Mutating a minibinder against the chemotaxis protein CheW

The binder covered a surface of Bacillaceae CheW made mostly of beta strands, where hydrophobic side chains lay among lysines, arginines and glutamates. It was an 89-residue minibinder that met this surface with its own sheet, a loop and its first helix. All structures and binding changes described here were predicted by computation, and none was observed experimentally.

Target sequence: MSKVVVVRTGNEEYAIPLQSVVSIEKIEGITPIPKMPDYVTGMIEKRQNVIPVIDLEYIFYHRFIKPDEHTRLVVVKSGEHIIGILVNEAKEIIEIPSESVKQIGLLASPATAYILGVVSLNDCLVTIINSEVLIGSLEGINVLLAEMESRQ

Starting binder sequence: MDSIDELDDYVYDLIEEYSDDDPYFFQDVEENDDGGFDVYVFLFAKRSDSSSSSSYSRYRFRELDVTVRDPDEFSDAFLKFVDEVLARR

This is the structural model for those sequences.
């Protein structure tokens, strides 16, 4: 059994293992960061911490999220870093038996290395993602992380 | 340590006391311009219709978003939230 947070990105559902999730928050006051990759929405300040924000819809579909009442920030731990993933909606937590997850590893490529598997929920396929692998694969991510460290 | 950290700890302890051994909630406490605190709770509660032979346990989210001046005001708001929102199926 594994626990995942189901999110909506664009019109599709994805799941993030709960063990990677630090928090889920409403979005307020995102400050743009100049000269960053397009997937970087900006940063937010939480007490004494600065958290970078990346746009998951842009990462997957090359379209920017248009914030609404359902938009949420899923804050994840990625190595030594805390990173906010902007999603269209955070829907639910589900406990999934490991045997229910369909593996795609035999045909996996570097472009899909972040996919842990796929599960069928209510006639919809939900892709389970490894947020650390996804984030680590992003072009320009080290520039973003260096910028966040300098602003701490 | 300041009063925002004390309120944050109080919020966590109160919600954890309400929740079972496997709580799924996140909170954010911020100081506002009026000398009070904005408290946001993002809580996943078990669905009332999960009594069937479903192979998956599912937890729907519920939100509490309130402005309070002290822990007692939060406690009052959370108890109302429990009675009016979480108890309703």
């Amino acid at each position: 059994m594994s626990k995942v947070v189901v999110v909506r990105t664009g019109n599709e559902e994805y799941a993030i293992p709960l063990q990677s999730v630090v928090s889920i928050e409403k979005i307020e006051g995102i400050t743009p960061i100049p000269k960053m990759p397009d997937y970087v929405t900006g940063m937010i300040e939480k007490r004494q911490n600065v958290i970078p924000v990346i746009d998951l819809e842009y990462i997957f579909y090359h379209r920017f999220i248009k914030p609404d009442e359902h938009t949420r920030l899923v804050v994840v731990k990625s190595g030594e870093h805390i990173i906010g993933i902007l999603v269209n909606e955070a829907k639910e937590i589900i406990e999934i038996p490991s045997e229910s997850v369909k593996q795609i590893g035999l045909l996996a490529s570097p472009a899909t290395a972040y996919i842990l598997g796929v599960v069928s929920l209510n006639d919809c396929l939900v892709t389970i993602i490894n947020s650390e692998v996804l984030i680590g694969s992003l072009e320009g991510i080290n520039v973003l992380l260096a910028e966040m460290e300098s602003r701490q | 340590m300041d009063s925002i950290d004390e309120l944050d700890d109080y919020v966590y302890d109160l919600i954890e006391e309400y929740s079972d051994d496997d709580p799924y909630f996140f909170q954010d406490v911020e100081e506002n311009d009026d000398g009070g605190f904005d408290v946001y709770v993002f809580l996943f509660a078990k669905r009332s219709d999960s009594s069937s032979s479903s192979s998956y346990s599912r937890y729907r989210f519920r939100e509490l978003d309130v402005t309070v001046r002290d822990p007692d005001e939060f406690s009052d708001a959370f108890l109302k939230f429990v009675d009016e929102v979480l108890a309703r199926r």

The first variant combined D8->S, F61->Q and E63->Q. Binder D8 and E63 had formed salt bridges with target R47 and R72, while F61 only grazed target R72, A90 and K91. The predicted effect was negative, and no reliable pose emerged. Losing the salt bridges may have contributed.

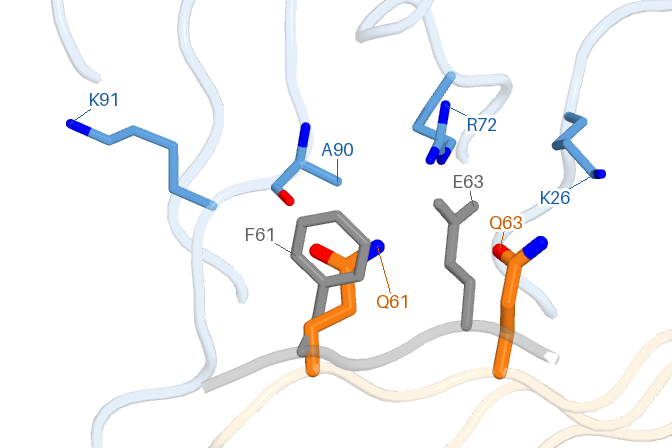
F61->Q and E63->Q near target K26, R72, A90 and K91, with old side chains gray, new ones orange and target residues blue. In every panel, a dashed line is a polar contact in that particular model; some don't hold up in repeat predictions, and the text doesn't count them.

Again from the starting design came D22->E, V29->E and E63->Q. D22 had paired with target K3 near the like-charged E95, V29 had brushed target R47, and E63 had bridged to target R72. The calculation strongly disfavored this variant and could not place it confidently. The shared E63->Q was a suspect, but was never tested alone.

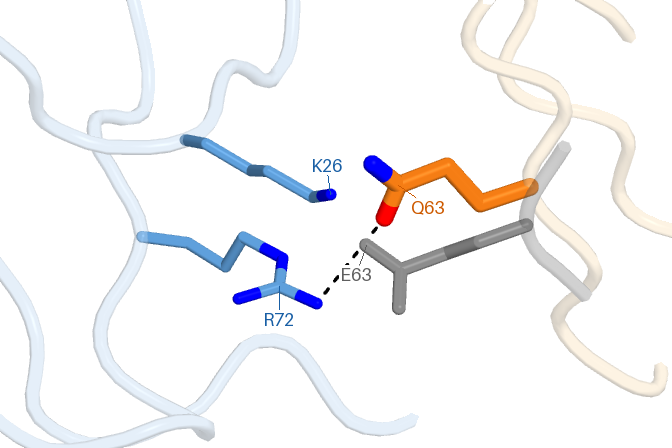
E63->Q beside target K26 and R72.

D28->W, F44->H and Y56->W followed. D28 had paired with target K46, F44 had rested on target I24, E92 and I93, and the loop residue Y56 on target P97, S100 and L121. By the model, this variant was less likely to bind, and its pose was uncertain. Added bulk or lost hydrophobic packing could have been responsible.

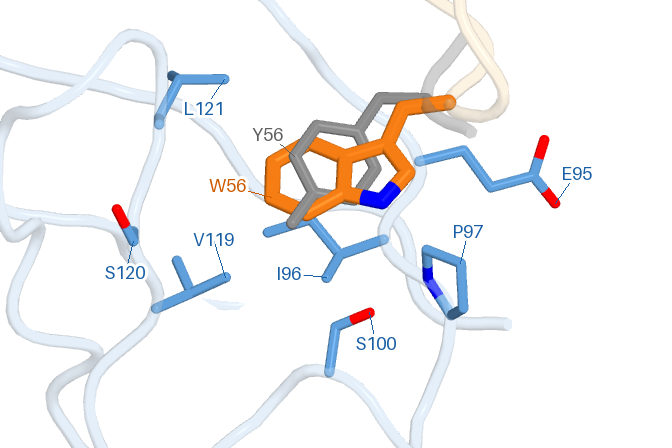
Y56->W among target I96, P97, S100 and L121.

Another variant carried Y24->E, Y40->D and S57->A. Y24 had hydrogen-bonded to target K3 and E95 and leaned on L18 and I93. Y40 had lain against target E25 and K26 with a hydrogen bond to R72, and S57 had bonded to target E95. The predicted effect was negative, with no dependable pose. Replacing both rings with acids plausibly cost packing and brought repulsion from target glutamates.

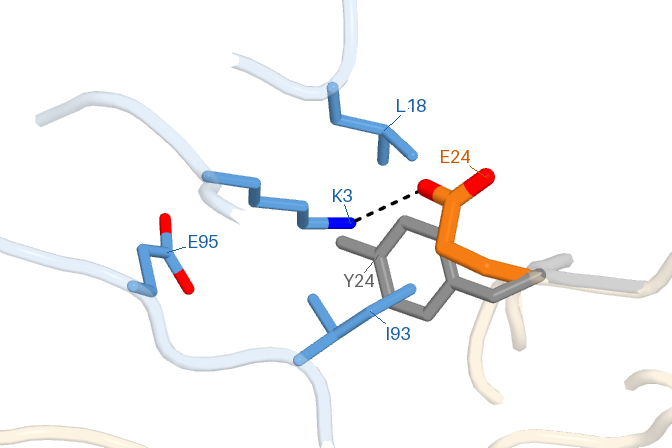
Y24->E with target K3, L18, I93 and E95.

R58->N was tested alone, in the binder's third strand, where the arginine had paired with target E92 and lain across I94. The calculation disfavored it and found no convincing pose. Asparagine probably lacked both the charge and the reach for that double role.

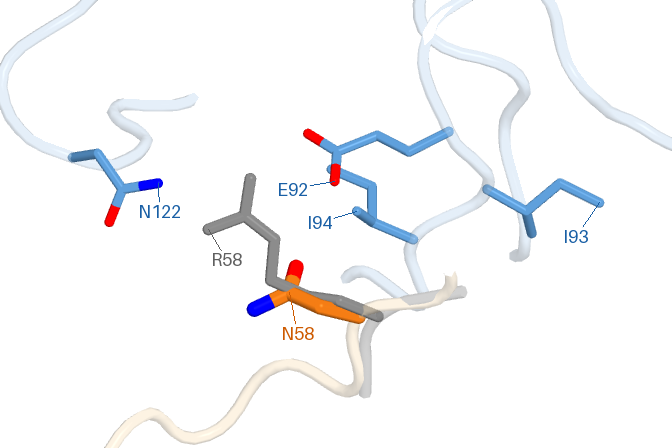
R58->N near target E92, I93, I94 and N122.

In the second strand, F44->I replaced the ring resting on target I24, E92 and I93. This variant was modelled as less likely to bind and had no trustworthy pose. Hydrophobicity alone seemed insufficient, perhaps because a branched side chain could not cover the same surface as a flat ring.

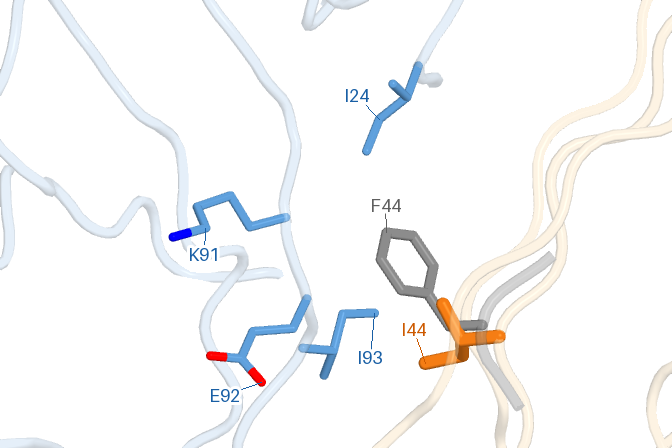
F44->I, laid onto the earlier design's pose, with target I24, E92 and I93.

D22->P, F26->A and E30->R came next. D22 and E30 had paired with target K3 and K46, and F26 had covered target V21 through I24. The predicted effect was negative, and the placement doubtful. Stripping the ring from that largely hydrophobic stretch was one possible cause.

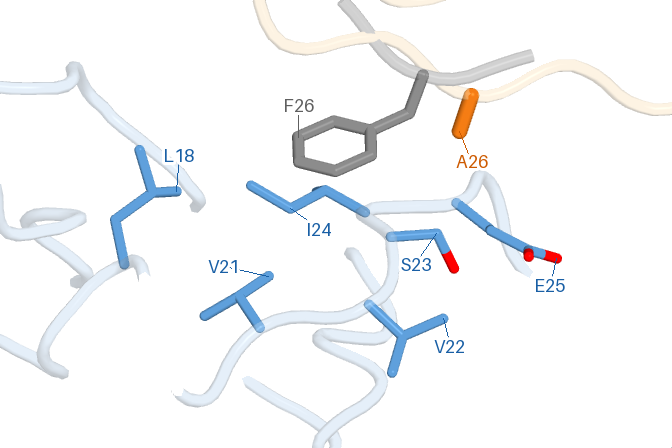
F26->A over target V21, V22, S23 and I24.

F61->P changed a third-strand residue that had made only glancing contact with target R72, A90 and K91. The calculation strongly favored it, and it became the best design so far. Proline packed against target K91, and binder Y56 gained contact with target I96, although the D22 salt bridge and one S57 hydrogen bond disappeared. The compact, rigid residue may have helped the strand settle against CheW, but the contacts did not fully explain so large a gain.

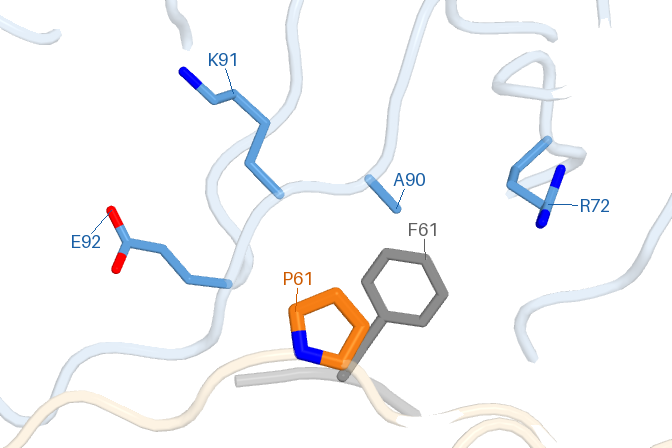
F61->P beside target R72, A90, K91 and E92.

On this proline design, E30->W replaced a first-strand glutamate paired with target K46. The predicted effect was neutral, so the mutation was not kept. Tryptophan merely skimmed target E28, and binder Y40 and Y56 lost some packing. That salt bridge appeared dispensable.

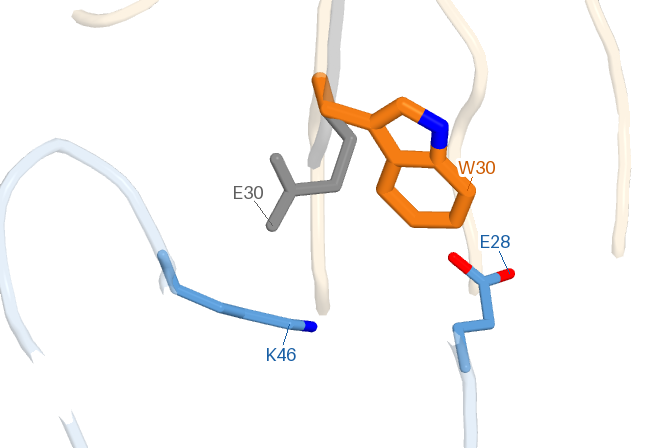
E30->W near target E28 and K46.

E30->M, F44->N and R60->Y were then combined. E30 had paired with target K46, F44 had covered target I24, E92 and I93, and R60 had bridged to target E92. By the model, the variant was far less likely to bind, and no firm pose was found. Given the isoleucine result, losing F44 was a reasonable suspect, though R60 may also have mattered.

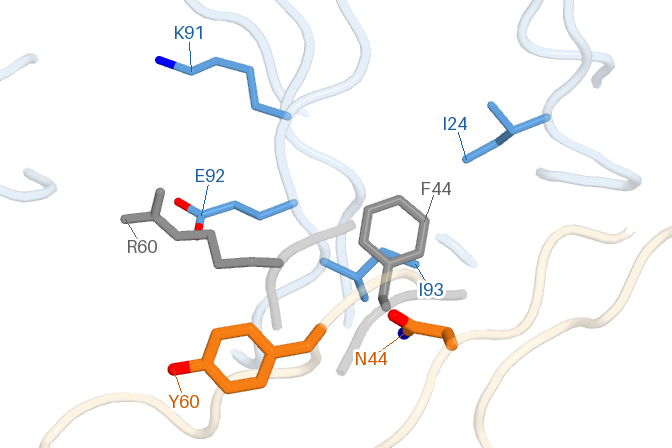
F44->N and R60->Y with target I24, K91, E92 and I93.

The next variant held Y40->S, Y59->V and D65->Q. Y40 had contacted target E25, K26 and R72, and D65 had paired with target K26. Y59 had joined backbones with target I93 while its ring lay on I93 and E95. The predicted effect was strongly negative, leaving the pose unresolved. Shrinking both tyrosines probably removed much of the packing.

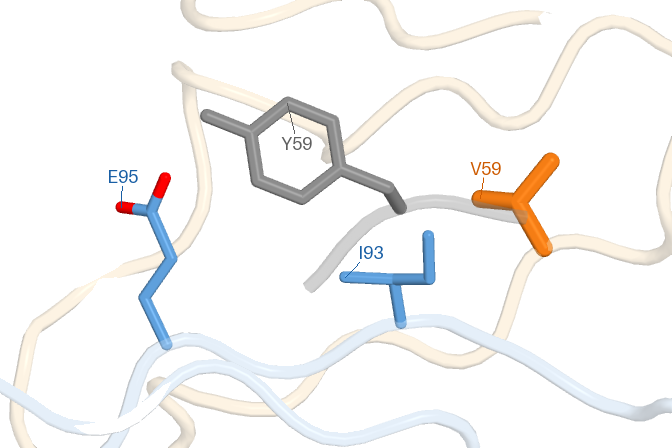
Y59->V, laid onto the earlier design's pose, with target I93 and E95.

E30->R, Y40->F and S57->A were tried together. E30 had bridged to target K46, Y40 had packed on target E25 and K26 and bonded to R72, and S57 had joined backbones with target E95. The calculation favored the set, making it the best design so far. R30 now paired with target E25 and E28, F40 kept the ring's packing, and A57 kept the backbone bond. Arginine may have suited that acidic patch, though no mutation could be credited alone. E30->R and S57->A had both appeared in disfavored sets, showing how little a group's result says about each member.

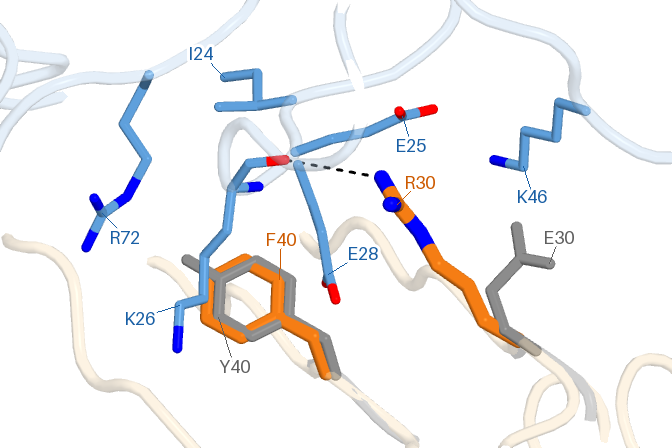
Y40->F and E30->R near target E25, K26, E28, K46 and R72.

That design then received D22->E, R30->K and Y56->K. D22 had no stable contact by then, R30 paired with target E25 and E28, and Y56 nestled among target I94, I96, P97, S100, V119 and L121. The model judged this variant much less likely to bind. K56 traded all that packing for a hydrogen bond to the backbone of target S120, K30 reached only target E28, and binder D28 lost its bridge to target K46. Vacating the hydrophobic patch was probably the main cost.

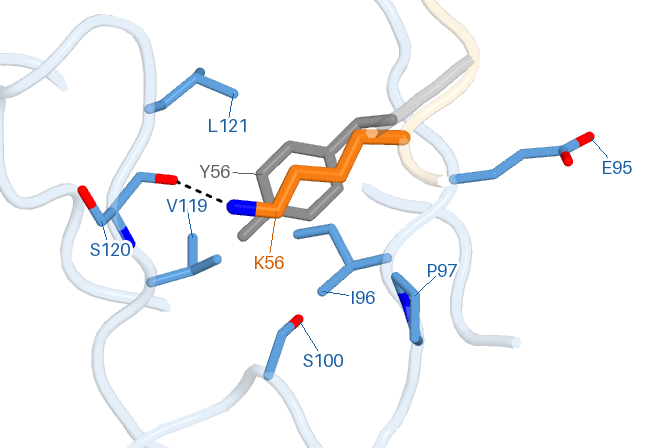
Y56->K among target I96, P97, S100, V119, S120 and L121.

Y24->E was next tested by itself, replacing a ring that lay on target K3, L18, I93 and E95 and hydrogen-bonded to E95. Its predicted effect was negative. Glutamate gained a salt bridge to target K3 and still touched L18 and I93, but lost E95. The new charge pair apparently could not make up for the ring and its hydroxyl.

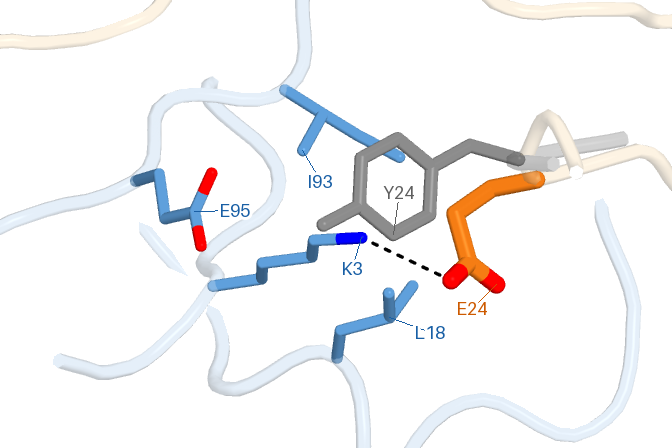
Y24->E between target K3, L18, I93 and E95.

I4->H, D28->E, F42->M and D65->T were made together. I4 had leaned on target R47, D28 and D65 had paired with target K46 and K26, and F42 had covered target I24 and A90. The variant was more likely to bind, by the model, and was kept. H4 added a hydrogen bond to target R47, E28 preserved the aspartate's contacts, M42 held target I24, and T65 hydrogen-bonded to target K26. Binder D2 and E31 gained bridges to target R47 as D8 lost its own, and R30 lost target E25. The reorganization around R47 may have helped, but individual contributions remained unknown.

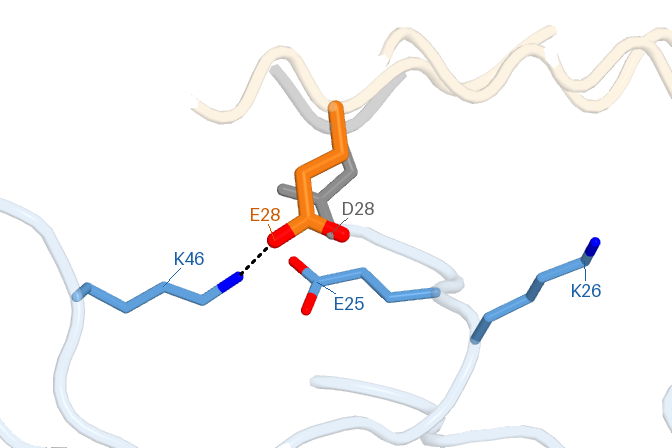
D28->E beside target E25, K26 and K46.

This was the best design overall, carrying I4->H, D28->E, E30->R, Y40->F, F42->M, S57->A, F61->P and D65->T. The calculation strongly favored it over the start and modelled its interface confidently.

Final binder sequence: MDSHDELDDYVYDLIEEYSDDDPYFFQEVRENDDGGFDVFVMLFAKRSDSSSSSSYARYRPRELTVTVRDPDEFSDAFLKFVDEVLARR

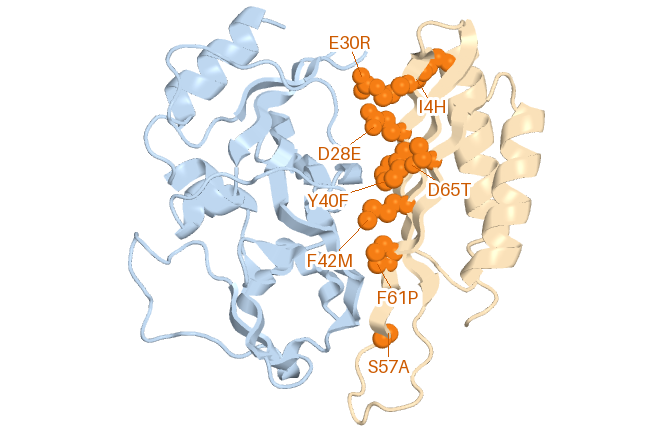
The final complex, with CheW pale blue, the binder pale orange and side chains differing from the start as orange spheres.

The predictions favored a binder that paired its backbone with target I93 and E95 through positions 59 and 57, with proline at 61 beside target K91. Single mutations supported tyrosine at binder position 24, phenylalanine at 44, and arginine at 58 reaching target E92. Grouped mutations suggested, less firmly, keeping rings at 26, 40, 56 and 59. Around the rim, the favored design offered acids to target K46, R47 and R72, and arginine to target E28, though not every salt bridge was needed. The changes to avoid were shortening R58 and swapping well-packed rings for small or charged side chains, whereas methionine at 42 was tolerated within a favored set.